A tryptophan on one of the target's helices lies at the heart of the site, flanked by small side chains and charged ones. The target is a Rap1a immunity protein domain-containing protein from Kiloniella, possibly a single domain of it, and the binder is a 124-residue nanobody. All structures and effects described here come from computer prediction, not measurement.

Target sequence: MKYIMLLIAALTLTACPHQASRQSLQTAYDLSRDSEYSGKEFYDRCSNTQTDTRENQRERDICTWYIANVTSNKDVKQITCHPQWPSARMRHDMVVDYMNKNPDIQHNTARQIIINAMNSRYPCS

Starting nanobody: QVQLQESGGGLVQAGGSLRLSCAASEHIFFINIVGWFRQAPGKEREFVAAITLRDGSTYYADSVKGRFTISRDNAKRTQYLQMSSLKPEDTAVYYCAATFDPDFNPNPDQYDYWGQGTQVTVSS

Predicted structure:
């Protein structure tokens, strides 16, 4: 809860965006701990191409945040070989591109998809 | 185009102090690290300071360590760079930057959001 409260305080600027931001941060936090987060839900959130609404922007931000947190996890770092330099947005774009090219991957968990995508782009050799 | 907004720059004599502020736009929903970078004329943008929002850890470039302090006011949702003992070589445009990445990296390419910059000029 301390982490979520700090993020909400850091991200909120107004009453309406504050409420929406807090709900989105709680969703992202819950997803980060869910080992069964479905690849289909993850793909739908990450690949939303409709950019005109605040809700669509929020969904992509949750996706980017989730990818950044998974790829920065110590256990995940031990089984991936991507360099540090790709930004959170670059990693997001790489993962989405991977899923677009591998539609069957949606049957896997979001965590496994991210690991596979990063290792496909940056092989451990 | 709504991004981060810096304020507090200006002209100050060597040995003086300034406090820079950074406010986030309402369209930036997730931030894990806020940082400050600077760029002097003819030079590359270089790292100055950063603070993680997760646990409050701070990082400083060697050139500013002990003179600059980065902090955050949760009530105002604003990040500050307190600059003390300013030197002429601190003269630059100072940029606020933010990233979704939870891991600190001083490389400006790792930052997803940038302010427009505020000029700091330190006269000798």
């Amino acid at each position: 809860m301390k982490y979520i409260m700090l993020l909400i305080a850091a991200l909120t600027l107004t009453a309406c965006p504050h409420q929406a931001s807090r709900q989105s941060l709680q969703t992202a936090y819950d997803l980060s701990r869910d080992s069964e987060y479905s690849g289909k839900e993850f793909y739908d959130r990450c690949s939303n191409t409709q950019t005109d609404t605040r809700e669509n922007q929020r969904e992509r931000d949750i996706c980017t945040w989730y990818i950044a947190n998974v790829t920065s996890n110590k256990d995940v770092k031990q089984i991936t070989c991507h360099p540090q330099w790709p930004s959170a947005r670059m990693r997001h774009d790489m993962v989405v591109d991977y899923m677009n090219k591998n539609p069957d991957i949606q049957h896997n968990t979001a965590r496994q998809i991210i690991i596979n995508a990063m290792n496909s782009r940056y092989p451990c050799s | 185009q709504v991004q981060l907004q810096e304020s507090g720059g200006g002209l100050v004599q060597a040995g003086g102090s300034l406090r820079l502020s950074c406010a986030a736009s309402e369209h930036i929903f997730f931030i894990n690290i806020v940082g400050w970078f600077r760029q002097a004329p003819g030079k590359e943008r270089e790292f100055v300071a950063a603070i993680t929002l997760r646990d409050g850890s701070t990082y400083y470039a060697d050139s500013v360590k002990g003179r600059f302090t980065i902090s955050r006011d949760n009530a105002k949702r604003t990040q500050y760079l307190q600059m003390s003992s300013l030197k002429p070589e601190d003269t630059a445009v100072y940029y606020c930057a933010a990233t979704f990445d939870p891991d600190f990296n001083p490389n400006p390419d790792q930052y997803d959001y940038w302010g427009q910059g505020t000029q700091v000029t330190v006269s000798s």

Numbering is sequential along each chain, not by an antibody scheme. The tryptophan is target Trp65, contacted at the start by binder Phe30 in CDR1 and Phe100 in CDR3. Further along CDR3, binder Asp101 and Asp103 form salt bridges with target Arg91 and Lys77, respectively. Each trial is made on, and compared with, the best design so far, called the template.

## Trial 1: Phe29 to Tyr

Binder Phe29, in CDR1, rests against target Arg58, and mutating it to Tyr adds a hydroxyl to the ring. Predicted binding is essentially unchanged. The pose shifts and Tyr29 meets target Ser21 instead, apparently an even exchange. The template keeps Phe.

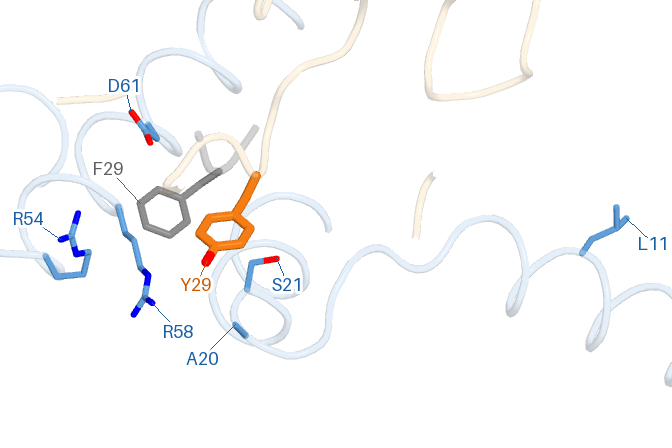
Phe29 to Tyr near target Ser21 and Arg58, with the old side chain gray, the new one orange and target residues blue. Here and below, any dashes link polar atoms that lie close in one sampled model; the text counts only contacts that most of the models share.

## Trial 2: Asp112 to Tyr

Binder Asp112, a CDR3 residue lying against target Arg89, becomes Tyr. The mutation is predicted to weaken binding greatly and is discarded. No reliable pose emerges, so the cause is uncertain, but a bulky neutral ring may suit this positively charged spot less well than a small acid.

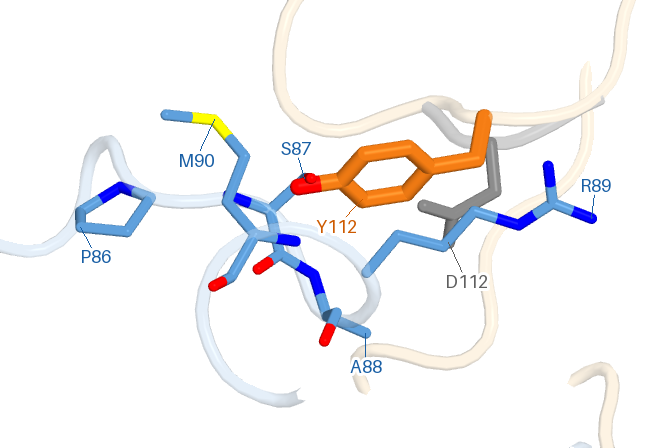
Asp112 to Tyr, laid onto the earlier pose, beside target Ser87, Ala88 and Arg89.

## Trial 3: Phe29 to Pro

Binder Phe29, still against target Arg58, is replaced by Pro, which restricts the backbone. Predicted binding stays about level, and the template stands. In a shifted pose, Pro29 has no lasting target contact, while binder Gln110 and Tyr113 stop packing against target Trp85 and Arg89. The Phe ring seems dispensable in this template, though the contacts do not explain why these losses cost so little.

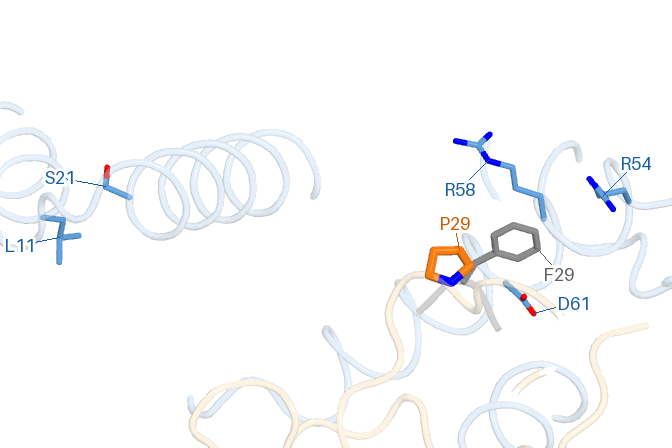
Phe29 to Pro near target Ser21, Arg58 and Asp61.

## Trial 4: Arg54 to Ser

Binder Arg54, in CDR2, has no consistent contact with the target and is shortened to Ser. This is predicted to strengthen binding, and the variant becomes the template. Ser54 makes no stable contact either, but the pose moves. The backbone of binder Asp112 gains a hydrogen bond to target Arg89, while binder Asp101 and Tyr113 lose theirs to target Ser72 and Arg89. The benefit is presumably indirect, perhaps from removing a positive charge from a binder that faces an arginine-rich site.

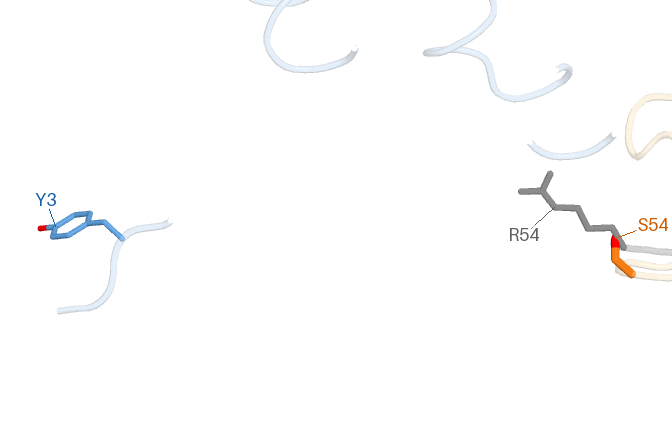
Binder Arg54 to Ser, shown with target Tyr3.

## Trial 5: Pro102 to Ala

In CDR3, binder Pro102 sits against target Ala68 and Ser72, on the Trp65 helix, and is mutated to Ala. Binding is predicted to weaken, so Pro stays. In an altered pose, Ala102 lies against Lys2 and Tyr3 at the target's N-terminus, with a backbone hydrogen bond to Tyr3. These contacts probably make a poor substitute for those with the helix.

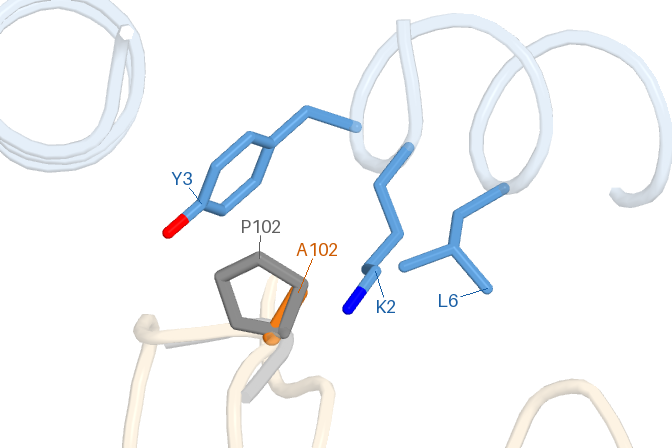
Pro102 to Ala beside target Lys2 and Tyr3, with the old binder laid onto the new pose.

## Trial 6: Pro102 to Val

The same binder proline, against target Ala68 and Ser72, now becomes the β-branched Val. The prediction is much weaker binding, and the mutation is dropped. Val102 only grazes target Asn69 and Ser72, which suggests that it gives up the close fit of Pro and offers little in return.

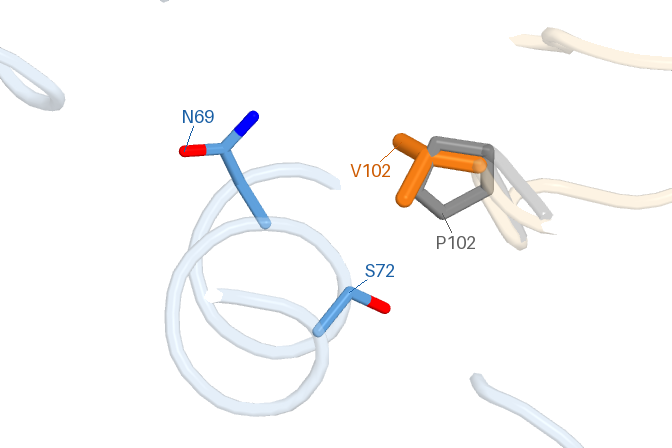
Pro102 to Val near target Asn69 and Ser72.

## Trial 7: Pro102 to Phe

Phe replaces binder Pro102 in its place beside target Ala68 and Ser72. Binding is predicted to hold steady, and the template is unchanged. The ring keeps both contacts and extends to target Trp65 and Asn69. As the pose shifts, binder Glu26 forms a salt bridge with target Arg54, and binder Phe100 loses target Ala88. Broad coverage of the helix may compensate for the missing proline.

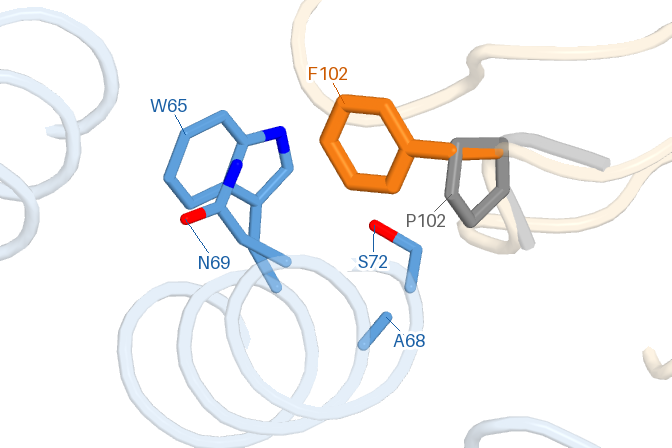
Pro102 to Phe with target Trp65, Ala68, Asn69 and Ser72.

## Trial 8: Tyr113 to Val

Binder Tyr113, late in CDR3, only brushes target Asp61 in this template, and is mutated to Val. Weaker binding is predicted, and Tyr is retained. Val113 makes just a glancing contact with target Arg89. Such faint contacts explain little, although the aromatic ring may help to support the CDR3 loop.

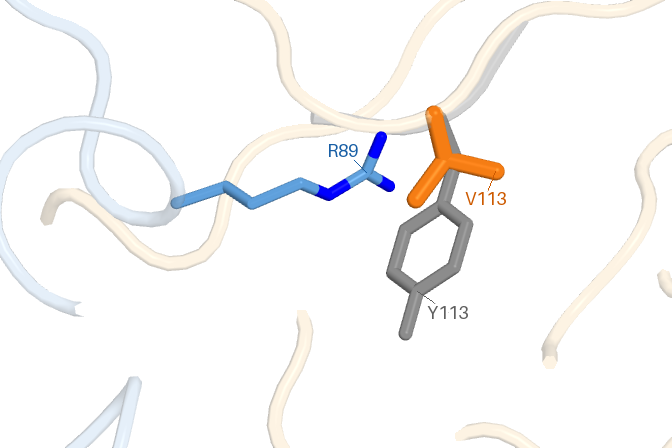
Tyr113 to Val near target Arg89.

## Trial 9: Phe29 to Ser

Binder Phe29, which in this template lies against target Arg58 and Asp61, becomes the small, polar Ser. The mutation is predicted to weaken binding sharply and is not kept. Ser29 scarcely reaches target Ser21 and Leu25. Lost contact alone is an unlikely cause, since Pro is tolerated without any in the earlier template. Ser may instead leave CDR1 too flexible.

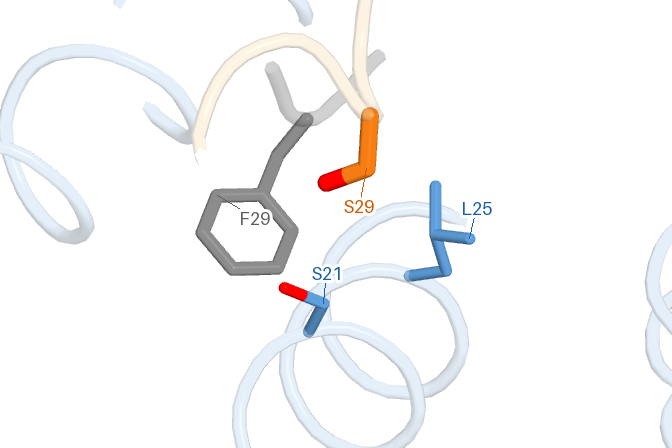
Phe29 to Ser near target Ser21 and Leu25.

## Trial 10: Pro102 to Lys

Binder Pro102, the partner of target Ala68 and Ser72, is exchanged for the long, charged Lys. Predicted binding hardly moves, so the template keeps Pro. Lys102 stays against Ser72 and hydrogen-bonds to target Asn69 and Asn73. These bonds plausibly offset the loss of Ala68 by using the polar side chains along the helix.

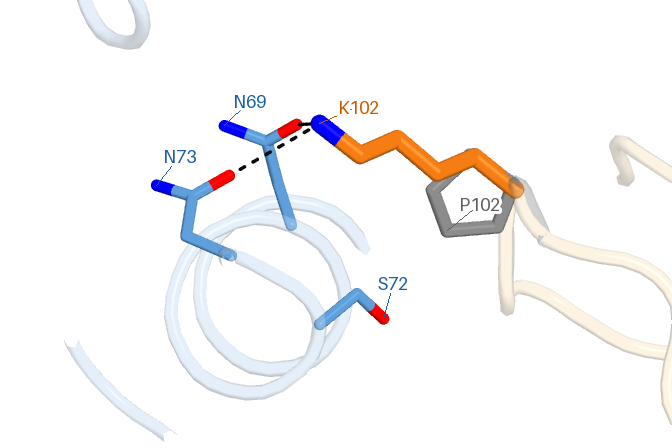
Pro102 to Lys with target Asn69, Ser72 and Asn73.

## Trial 11: Asn105 to Tyr

Binder Asn105, in CDR3, makes a marginal contact with target Gln84 and is enlarged to Tyr. This is predicted to weaken binding, and Asn remains. Tyr105 hydrogen-bonds to target Lys77, but binder Pro102 loses target Ala68, and the backbone bond from binder Asp112 to target Arg89 disappears. The new bond seems to come at the expense of the loop's fit elsewhere.

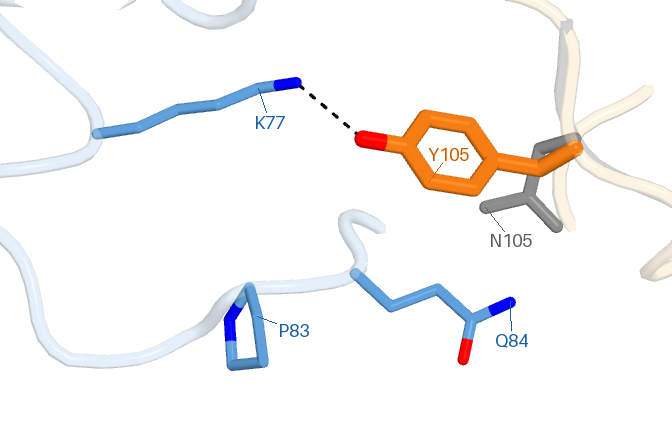
Asn105 to Tyr near target Lys77, Pro83 and Gln84.

## Trial 12: Phe100 to Leu

Binder Phe100 spans target Asp61, Thr64, Trp65 and Ala88. Mutation to Leu keeps it hydrophobic but removes the ring. The variant is predicted to bind more weakly and is set aside. Leu100 keeps the contacts on the Trp65 helix but misses Ala88, and in the shifted pose binder Phe30 loses target Asp61. A flat aromatic side chain probably fills this space better.

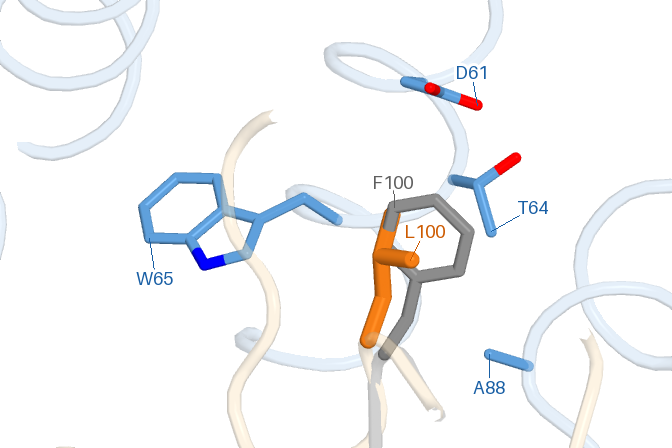
Phe100 to Leu with target Asp61, Thr64, Trp65 and Ala88.

## Trial 13: Ile28 to Leu

Binder Ile28, in CDR1, lightly touches target Asp61 and is changed to its isomer Leu. Stronger binding is predicted, and Leu28 joins Ser54 in the template. Leu28 itself has no persistent target contact. Binder Phe29 moves from target Arg58 to Ser21, and binder Phe30 gains target Ser24 and Leu25. Moving the side-chain branch may let CDR1 settle better, but similar contacts also appear in variants predicted to bind more weakly, so they do not account for the gain alone.

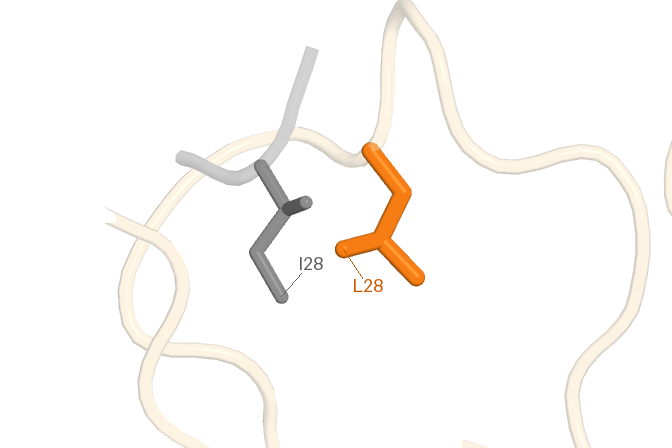
Ile28 to Leu, with no target residue close enough to be drawn.

## Trial 14: Pro102 to Leu

In the updated template, binder Pro102 again lies against target Ala68 and Ser72, and is mutated to Leu. Predicted binding falls steeply, and Pro is kept. Leu102 meets target Asn69 and Ser72 in a shifted pose, while target Arg89 loses both its packing with binder Phe100 and its bond to the binder Asp112 backbone. Like Ala and Val, Leu gives up Ala68 without the side-chain hydrogen bonds of Lys, which may be why all three fare poorly.

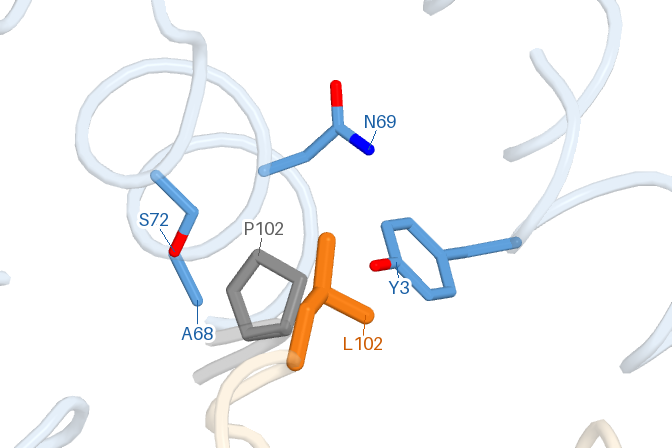
Pro102 to Leu near target Ala68, Asn69 and Ser72.

## Trial 15: Phe100 to Tyr

Binder Phe100, here in contact with target Asp61, Thr64, Trp65, Ala88 and Arg89, becomes Tyr. The mutation is predicted to strengthen binding and is adopted. Tyr100 preserves all these contacts and adds a hydrogen bond to Asp61. The likely advantage is that the ring still fills the space while its hydroxyl finds an acidic partner.

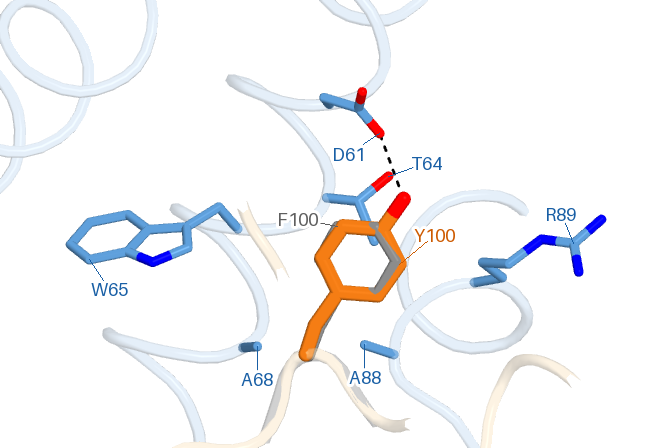
Phe100 to Tyr with target Asp61, Thr64, Trp65, Ala88 and Arg89.

## The resulting design

The best design carries Ile28 to Leu, Arg54 to Ser and Phe100 to Tyr. It is predicted to bind far more strongly than the starting nanobody, and its interface is modelled with confidence.

Final nanobody: QVQLQESGGGLVQAGGSLRLSCAASEHLFFINIVGWFRQAPGKEREFVAAITLSDGSTYYADSVKGRFTISRDNAKRTQYLQMSSLKPEDTAVYYCAATYDPDFNPNPDQYDYWGQGTQVTVSS

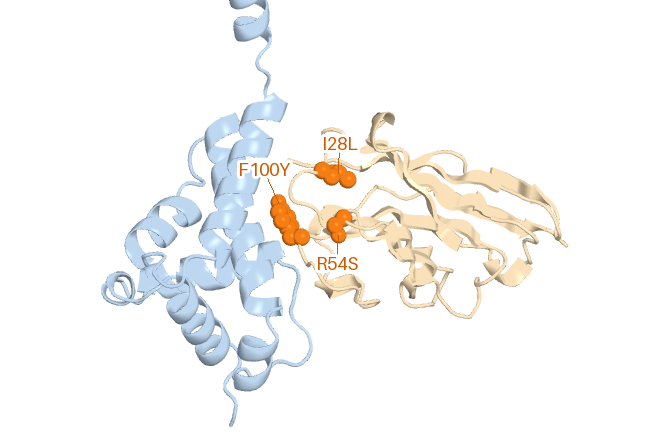
The final complex, with the target pale blue, the binder pale orange and the mutated side chains as orange spheres.

## What the predictions favor

The predictions favor aromatic side chains around target Trp65. Binder position 100 does best with Tyr, which combines packing with a hydrogen bond to target Asp61. Binder Phe30, never mutated, covers Trp65 along with target Ser24, Leu25, Asp61 and Ile62. Binder Phe29 lies against target His18, Ser21 and Arg22 in the final model, and Tyr or Pro can replace it, at least in the starting design.

Polar CDR3 residues surround this core. Binder Asp101 bonds to target Ser72 and Arg91, binder Asn107, Asp109 and Gln110 hydrogen-bond along the target loop from Gln84 to Ser87, and binder Asp112 bonds to the backbone of target Ala88 and Arg89. Of these, only Asp112 is tested, and the small acid is preferred to Tyr. Binder position 102, against target Ser72, suits Pro and tolerates Phe or Lys. Away from direct contact, the binder does better with Leu28 and Ser54.

The predictions disfavor Ser at binder position 29, Leu at 100, Ala, Val or Leu at 102, Tyr at 105 or 112, and Val at 113. A new hydrogen bond appears most useful when the packing around it is preserved.